The target is an archaeal protein containing a DUF371 domain, a family of unknown function. The site lies mostly on loops, with some contribution from strands, and mixes basic and hydroxyl side chains with exposed nonpolar ones. The binder is a 118-residue nanobody, numbered sequentially rather than by an antibody scheme. Every structure and outcome here is computed, and nothing about binding has been measured.

Target sequence: MEFVIHAKGHENVRALHKTTLEITKETYLTPRGDCIIGVSADKSMQDFPEEFKEKIRKSKRIIVEIEVEGIKDVVIGRGDERLILSHPTDIVIRKSDFICPRTLMIKANKGAKDINREIVEKLKNGANLTFRIIVE

Starting nanobody: QVQLQESGGGLVQAGGSLRLSCAGSGRTDSILSVAWFRQAPGKEREFVSSISPRDGITVYRDSVKGRFTIARDNAANAVYLQMNSLKPEDTAVYYCAAEDYGVDGYYWGQGTQVTVSS

A model of the two together, with the target as the first chain:
């Protein structure tokens, strides 16, 4: 089961945060937002079908594919029954086990700092981003 | 470092109202969200509500939606939880928590007791 979100880069994308990675429906980004790789997302977790939310919560393996201009990076993490999955704008991948309304998945193998730097350079130039969430 | 101090707890009859306050101090300019959690005796700590200080986006646990309102006062560097139509099931220690941009986790307050008598 998969869910696809389209977002955009931004000139202030830095992708330097060690433990988290984020996309958001919001259109602004300052250099302080160094976990954010995509803005102007067309969907949020509020748009997840309830079946998809339940699959996320129960999954031991969630795959996020990040694709920019033909270059792909992959982040793998897990769900948790305590995931809220209702934030209206933000989607956060976490290397830790921290759960808040923004959290999509935990125990991820990558934060923003770990994303392919070629992708990050393209995002700094405003390139489009595909954020594909795959469960099972 | 962020330090949080809750106030406004107390004893109230069912149907009554209380307003909790969470005052922040220290390095508060990096706060992404402020949340309220609660813990009843013998139960796990559970999410109640949150607000993002920058854009005012709020999230509520379903069981409090329409009864509780979270709001911020940037001038006072404080977040409030207005609790109306209180039920005995709302009895718990209420904790303020802040999600800091640079820290993957919450800073927690000490908690304030809310007791709703039938």
């Amino acid at each position: 089961m998969e869910f696809v979100i389209h977002a955009k880069g931004h000139e202030n994308v830095r992708a330097l945060h060690k433990t988290t990675l984020e996309i958001t429906k919001e259109t602004y980004l300052t250099p302080r937002g160094d976990c954010i790789i995509g803005v102007s997302a067309d969907k949020s977790m509020q748009d997840f079908p309830e079946e998809f939310k339940e699959k996320i919560r129960k999954s031991k393996r969630i795959i996020v594919e990040i694709e920019v201009e033909g270059i792909k990076d992959v982040v793998i993490g897990r769900g948790d029954e305590r995931l809220i999955l209702s934030h209206p704008t933000d989607i956060v991948i976490r290397k830790s086990d921290f759960i808040c309304p923004r959290t999509l998945m935990i125990k991820a193998n990558k934060g923003a700092k770990d994303i392919n730097r070629e992708i990050v350079e393209k995002l700094k130039n405003g390139a489009n981003l595909t954020f594909r969430i795959i469960v099972e | 470092q962020v330090q949080l101090q809750e106030s406004g707890g107390g004893l109230v009859q069912a149907g009554g109202s209380l307003r909790l306050s969470c005052a922040g101090s220290g390095r508060t300019d990096s706060i992404l969200s402020v949340a309220w959690f609660r813990q009843a005796p013998g139960k796990e700590r559970e999410f109640v509500s949150s607000i993002s200080p920058r854009d005012g986006i709020t999230v509520y646990r379903d069981s409090v939606k329409g009864r509780f309102t979270i709001a911020r006062d940037n001038a006072a560097n404080a977040v409030y939880l207005q609790m109306n139509s209180l039920k005995p099931e709302d009895t718990a220690v209420y904790y303020c928590a802040a999600e800091d941009y640079g820290v993957d986790g919450y800073y927690w307050g000490q908690g304030t007791q809310v007791t709703v008598s039938s």

In the starting model, CDR3 residues Glu99 and Asp104 form salt bridges with the target's Arg94, and Glu99 also reaches its Arg102. The binder's Tyr106 covers target Phe98 and Cys100, while its Tyr101 hydrogen-bonds to target His17 and Arg32. From the framework and CDR2, Phe47, Ile57 and Val59 rest on a patch formed by the target's Ile84, Pro88, Thr89 and Pro101. The binder's Arg54 and Asp55 flank target Glu26.

Each trial modifies the best design so far, called the reference, and is compared with it.

## Trial 1: position 50

The predicted effect of p.Ser50Ile, in CDR2, is neutral. Serine only grazes the target's Pro101, whereas isoleucine lies against both Pro101 and Arg102. There is evidently room for a larger nonpolar group, but filling it brings no clear benefit, and the reference stays.

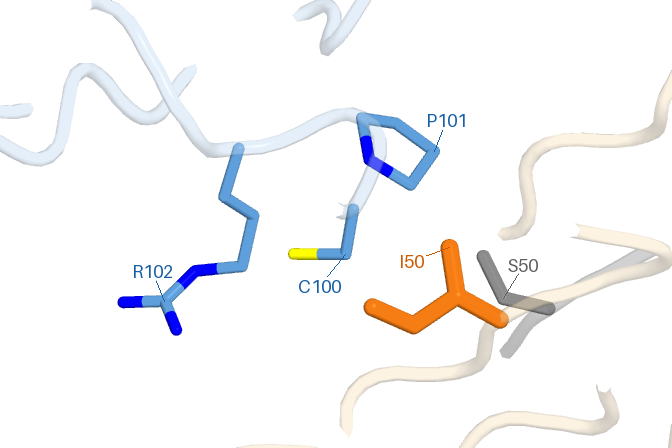
The p.Ser50Ile substitution beside target Cys100, Pro101 and Arg102, with the old side chain gray, the new one orange and target residues blue. These views use one predicted model apiece and draw its polar contacts as dashes; some don't hold up in repeat predictions, and the text doesn't count them.

## Trial 2: position 104

In CDR3, p.Asp104Gly is predicted to diminish binding. Aspartate touches the target's Thr19, pairs with Arg94 and hydrogen-bonds to Ser96. Glycine has no side chain to do any of this, and the complex can no longer be modelled reliably, which suggests that the carboxylate helps anchor the loop. Aspartate is retained.

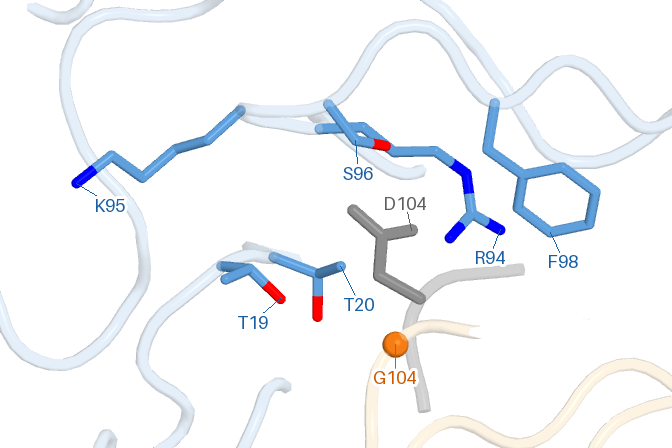
The p.Asp104Gly variant laid onto the earlier pose, near target Thr19, Arg94 and Ser96.

## Trial 3: positions 101 and 104

For p.Tyr101Val/p.Asp104Trp, both in CDR3, the predicted effect is strongly negative. Valine removes the ring that lay on the target's Arg32 and Gly33, and tryptophan puts an uncharged, bulky group where a carboxylate met its Arg94. The placement of the nanobody becomes uncertain. Either substitution could be responsible, and neither is kept.

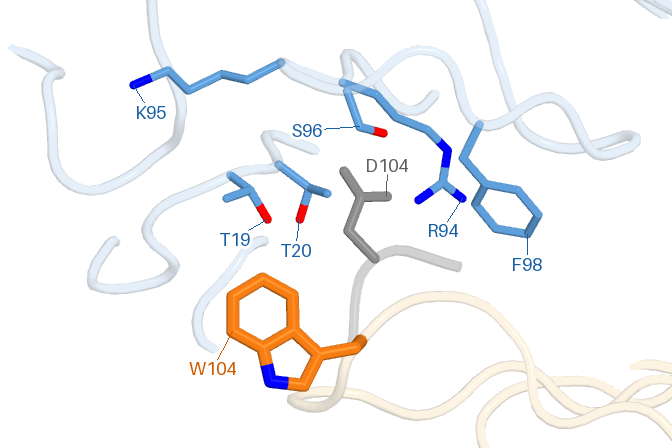
The p.Asp104Trp substitution laid onto the earlier pose, among target Thr19, Arg94, Ser96 and Phe98.

## Trial 4: position 32

The CDR1 substitution p.Leu32Val is predicted to boost binding. Leucine only brushes the target's Arg102, yet the shorter valine settles against it. The binder's Val59, Glu99 and Asp104 also gain contact with target His87, Cys100 and Ser96, respectively, while its Tyr101 slips off target Arg32. The compact side chain may let the loops seat more closely. This variant becomes the reference.

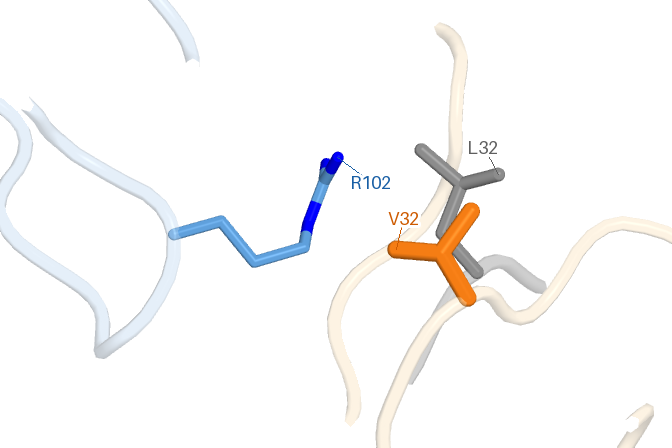
The p.Leu32Val substitution next to target Arg102.

## Trial 5: position 104

With p.Asp104Glu, the predicted effect is positive. Glutamate preserves the hydrogen bonds to the target's Thr19 and Ser96, the salt bridge to Arg94 and the contact with Phe98. It now also lies along Thr20 and Arg94. The extra methylene probably lets the same charge reach its partners while burying more surface. Glu104 is carried forward.

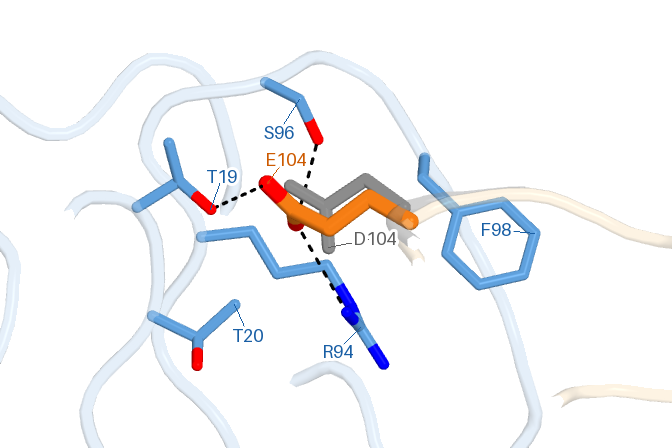
The p.Asp104Glu substitution among target Thr19, Thr20, Arg94, Ser96 and Phe98.

## Trial 6: position 106

Here p.Tyr106Met, in CDR3, is predicted to diminish binding sharply. Methionine still touches the target's Phe98, but the binder's Glu99 loses its packing against Phe98 and Cys100, and its Glu104 leaves target Thr20. A new salt bridge from framework Glu44 to target Arg82 does not compensate. The tyrosine ring may organize the neighbouring CDR3 residues, and it stays.

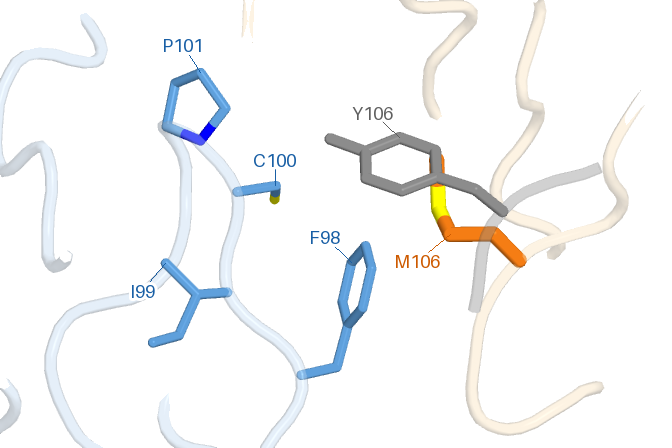
The p.Tyr106Met substitution beside target Phe98, Cys100 and Pro101.

## Trial 7: position 50

The predicted effect of p.Ser50Phe is negative. The ring reaches the target's His87, Pro101 and Arg102, but the whole nanobody shifts. Its Phe37 and Trp108 meet target Phe98 and its Glu44 pairs with Arg82, while its Ile57, Val59 and Glu99 lose target Thr89, His87 and Phe98, respectively. A space that tolerates isoleucine seems too tight for phenylalanine, so serine remains.

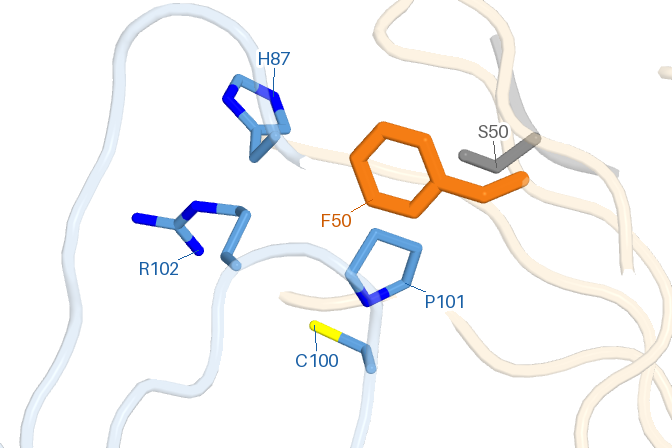
The p.Ser50Phe substitution against target His87, Pro101 and Arg102.

## Trial 8: position 99

In CDR3, p.Glu99Thr is predicted to diminish binding. Glutamate bridges the target's Arg94 and Arg102 and lies across Phe98 and Cys100. Threonine, short and neutral, makes no lasting contact. Losing both the charge pairing and the packing is a plausible cause in this background, and the reference is unchanged.

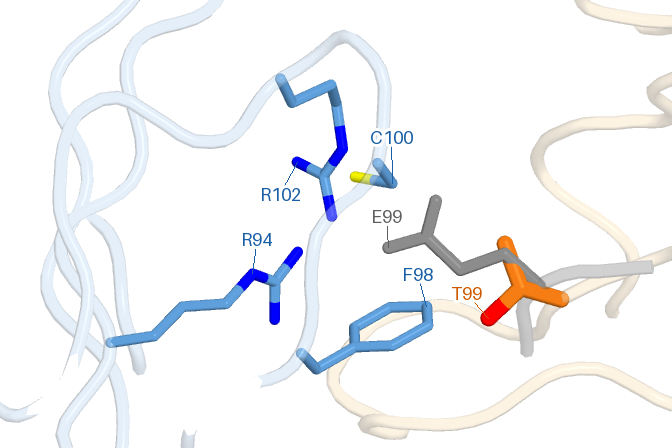
The p.Glu99Thr substitution near target Arg94, Phe98, Cys100 and Arg102.

## Trial 9: positions 104 and 105

Together, p.Glu104Asp/p.Gly105Ala have a negative predicted effect. Aspartate keeps the target's Arg94, Ser96 and Phe98 but gives up Thr19 and Thr20. Alanine, like glycine before it, only skims Phe98. The shorter acid is the likelier cause given trial 5, although a cost from restricting the CDR3 backbone cannot be excluded. Both are dropped.

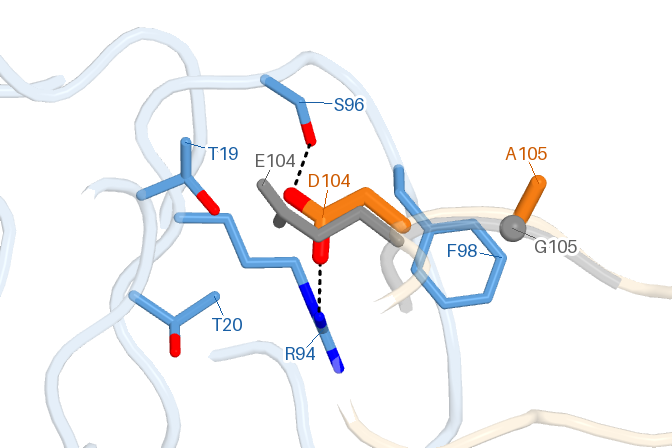
The p.Glu104Asp/p.Gly105Ala substitutions near target Thr19, Thr20, Arg94, Ser96 and Phe98.

## Trial 10: positions 52 and 54

The CDR2 pair p.Ser52Glu/p.Arg54His is predicted to boost binding. Ser52 has no stable partner, whereas glutamate hydrogen-bonds to the target's His87, and the binder's Ile57 trades target Thr89 for His87. Arg54 has already lost its starting contacts in this reference, and histidine makes none either.

The gain comes despite acids drawing together: binder Glu52 near target Asp90, and binder Asp62 near target Glu50. The hydrogen bond is an attractive explanation, but the substitutions are not tested separately. Both join the reference.

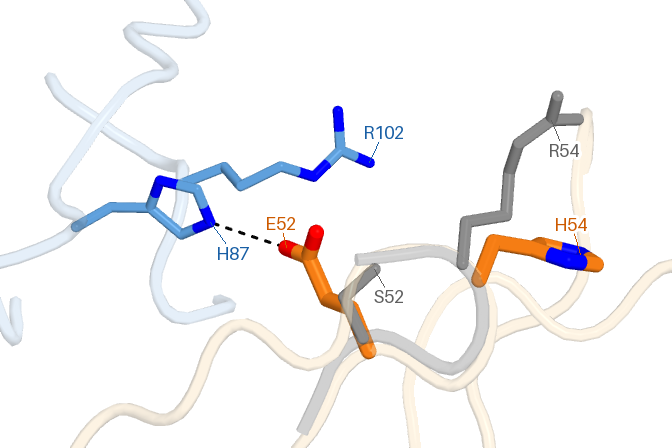
The p.Ser52Glu/p.Arg54His substitutions with target His87 and Arg102.

## Trial 11: positions 53 and 57

For p.Pro53Met/p.Ile57Val, also in CDR2, the predicted effect is negligible. Neither residue at position 53 engages the target consistently. Valine keeps target Pro88 but no longer reaches His87, while the binder's Glu52 gains a salt bridge with target Arg102. These changes may offset each other, and the pair is not adopted.

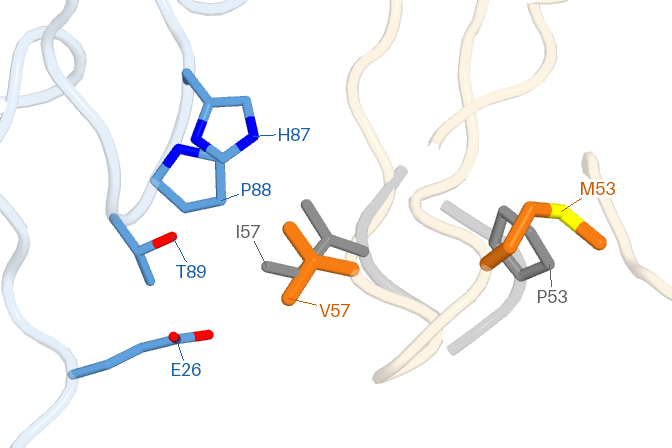
The p.Pro53Met/p.Ile57Val substitutions near target His87, Pro88 and Thr89.

## Trial 12: positions 101 and 104

The combination p.Tyr101Thr/p.Glu104Leu is predicted to diminish binding greatly. The binder's Tyr101 by now only skirts target Arg32 and Gly33, but its Glu104 holds Thr19, Ser96 and Arg94 through polar interactions that leucine cannot make. No dependable binding mode emerges. Suspicion falls on the lost carboxylate, though the tyrosine could matter too, and the reference stands.

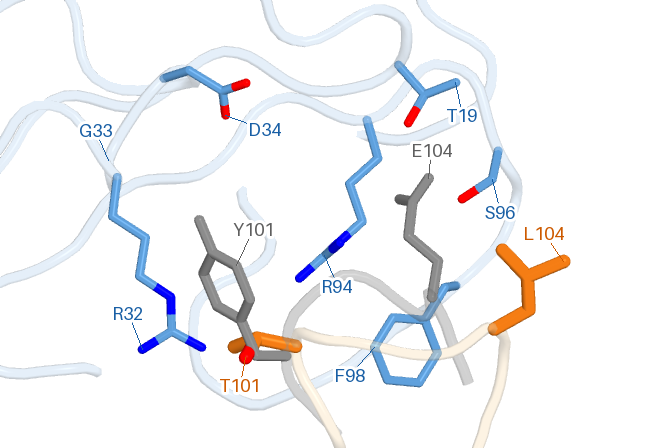
The p.Tyr101Thr/p.Glu104Leu variant laid onto the earlier pose, near target Thr19, Arg32, Gly33, Arg94 and Ser96.

## Trial 13: position 57

With p.Ile57Phe, the predicted effect is strongly negative. Isoleucine fits against the target's His87 and Pro88, but with phenylalanine the model cannot place the nanobody with confidence. Since valine is tolerated in trial 11, the rigid ring is probably too large for this surface. Isoleucine is retained.

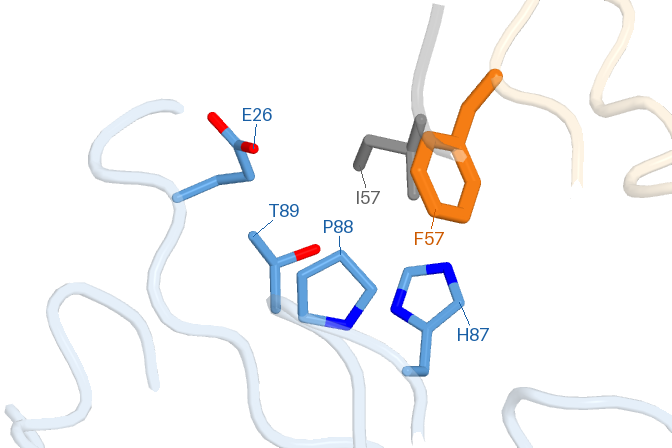
The p.Ile57Phe substitution by target His87, Pro88 and Thr89.

## Trial 14: positions 99 and 105

Predicted binding is essentially unchanged by p.Glu99Thr/p.Gly105Glu. Threonine forfeits the salt bridges to the target's Arg94 and Arg102 and only grazes Phe98. Position 105 remains at the edge of that ring. The contacts do not explain why the penalty of trial 8 disappears; the added acid or the altered CDR2 might compensate. The reference stays.

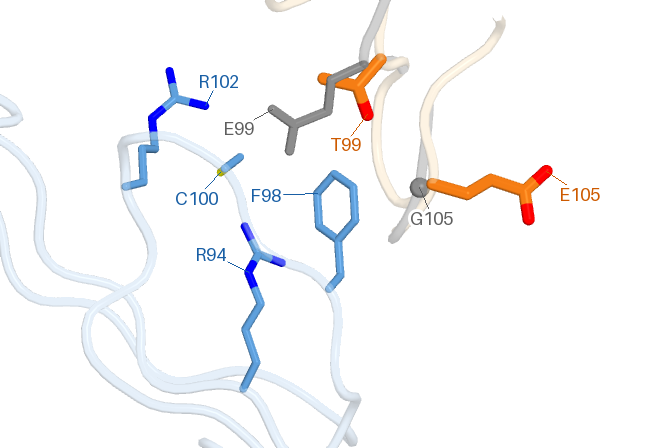
The p.Glu99Thr/p.Gly105Glu substitutions near target Arg94, Phe98 and Arg102.

## Trial 15: position 55

In CDR2, p.Asp55Asn is predicted to boost binding. Aspartate sits close to the target's Glu26, acid facing acid. Asparagine has nearly the same shape without the charge and makes only glancing contact, so the benefit most likely comes from relieving repulsion. Asn55 enters the reference.

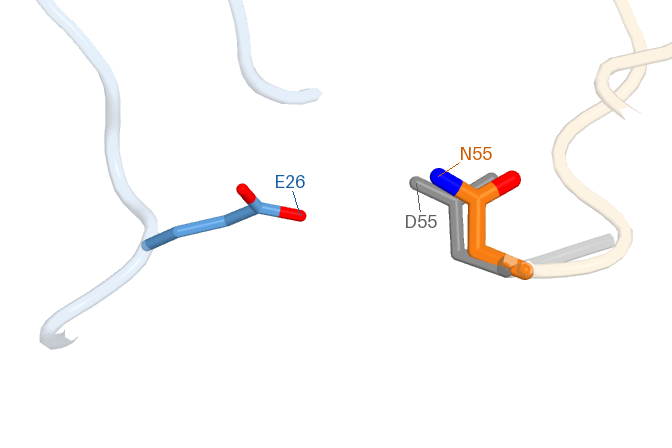
The p.Asp55Asn substitution opposite target Glu26.

## Trial 16: position 104

On its own, p.Glu104Asp has a strongly negative predicted effect. Aspartate still binds the target's Arg94 and Ser96 and touches Phe98, but the Thr19 hydrogen bond and Thr20 contact disappear. With the charge unchanged, this points to reach as the advantage of glutamate, which is kept.

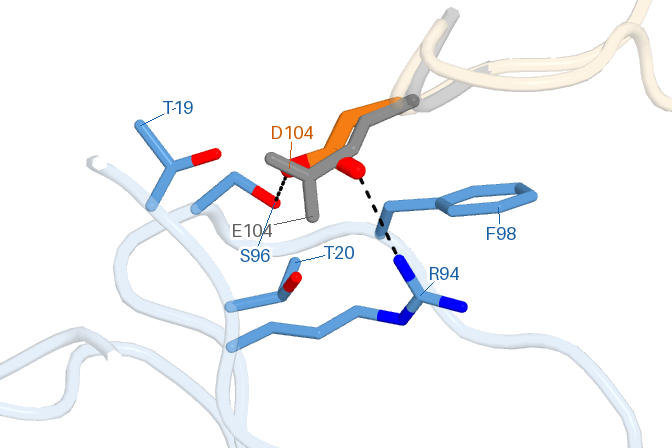
The p.Glu104Asp substitution among target Thr19, Thr20, Arg94, Ser96 and Phe98.

## Trial 17: position 99

The predicted effect of p.Glu99Met is neutral. Methionine abandons the salt bridges to the target's Arg94 and Arg102 but lies against Phe98 and Cys100, and the binder's Glu52 takes over Arg102. An acid at position 99 therefore appears dispensable in this background, perhaps because another is available nearby. With no gain, Glu99 remains.

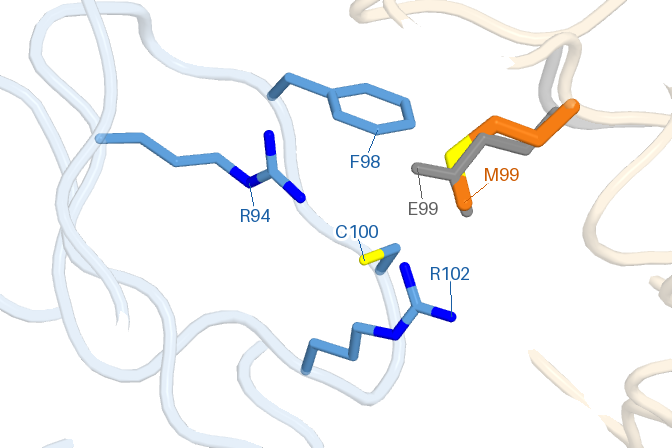
The p.Glu99Met substitution with target Arg94, Phe98, Cys100 and Arg102.

## Trial 18: position 106

Here p.Tyr106Trp is predicted to diminish binding severely. Tryptophan covers the target's Cys100 as well as Phe98, and the binder's Phe37, Glu44 and Asn55 gain target Phe98, Arg82 and Glu26, respectively. However, its Val59 leaves target His87 and, as with Met106, its Glu99 leaves Phe98. The position seems to need tyrosine's particular shape, so the substitution is discarded.

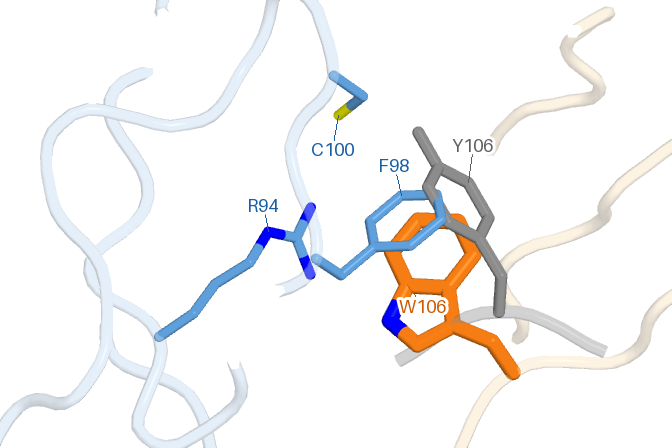
The p.Tyr106Trp substitution near target Arg94, Phe98 and Cys100, with the old binder laid onto the new pose.

## The resulting design

The best design comes from trial 15 and carries p.Leu32Val/p.Ser52Glu/p.Arg54His/p.Asp55Asn/p.Asp104Glu. It is predicted to bind far better than the starting nanobody, with a confidently modelled interface.

Final nanobody: QVQLQESGGGLVQAGGSLRLSCAGSGRTDSIVSVAWFRQAPGKEREFVSSIEPHNGITVYRDSVKGRFTIARDNAANAVYLQMNSLKPEDTAVYYCAAEDYGVEGYYWGQGTQVTVSS

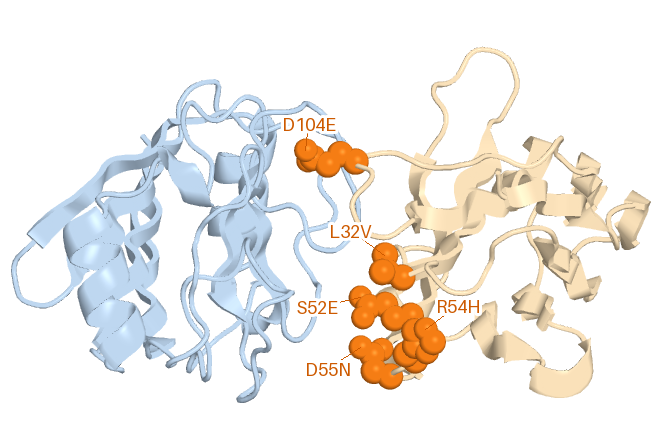
The final complex, with the target pale blue, the binder pale orange and side chains that differ from the start as orange spheres.

## What this target wants

The predictions favor a CDR3 built around the target's Arg94 and Phe98. Binder position 104 prefers glutamate, long enough to pair with Arg94 while reaching Thr19, Thr20 and Ser96. Position 106 prefers tyrosine against Phe98. Glutamate at 99 suits the target's arginines, although methionine does about as well when the binder's Glu52 can cover Arg102.

Around the target's His87, Pro88 and Pro101, the models favor moderate aliphatic side chains at binder positions 57 and 59, with Phe47 alongside. They also favor valine at 32, a neutral amide at 55, and Glu52, which hydrogen-bonds to His87 but is tested only together with His54.

The predictions argue against shortening or neutralizing the binder's Glu104, swapping its Tyr106 for methionine or tryptophan, placing phenylalanine at 50 or 57, and leaving an acid opposite target Glu26. Extra contacts are not expected to help when they come at the expense of the fit around the target's His87 and Phe98.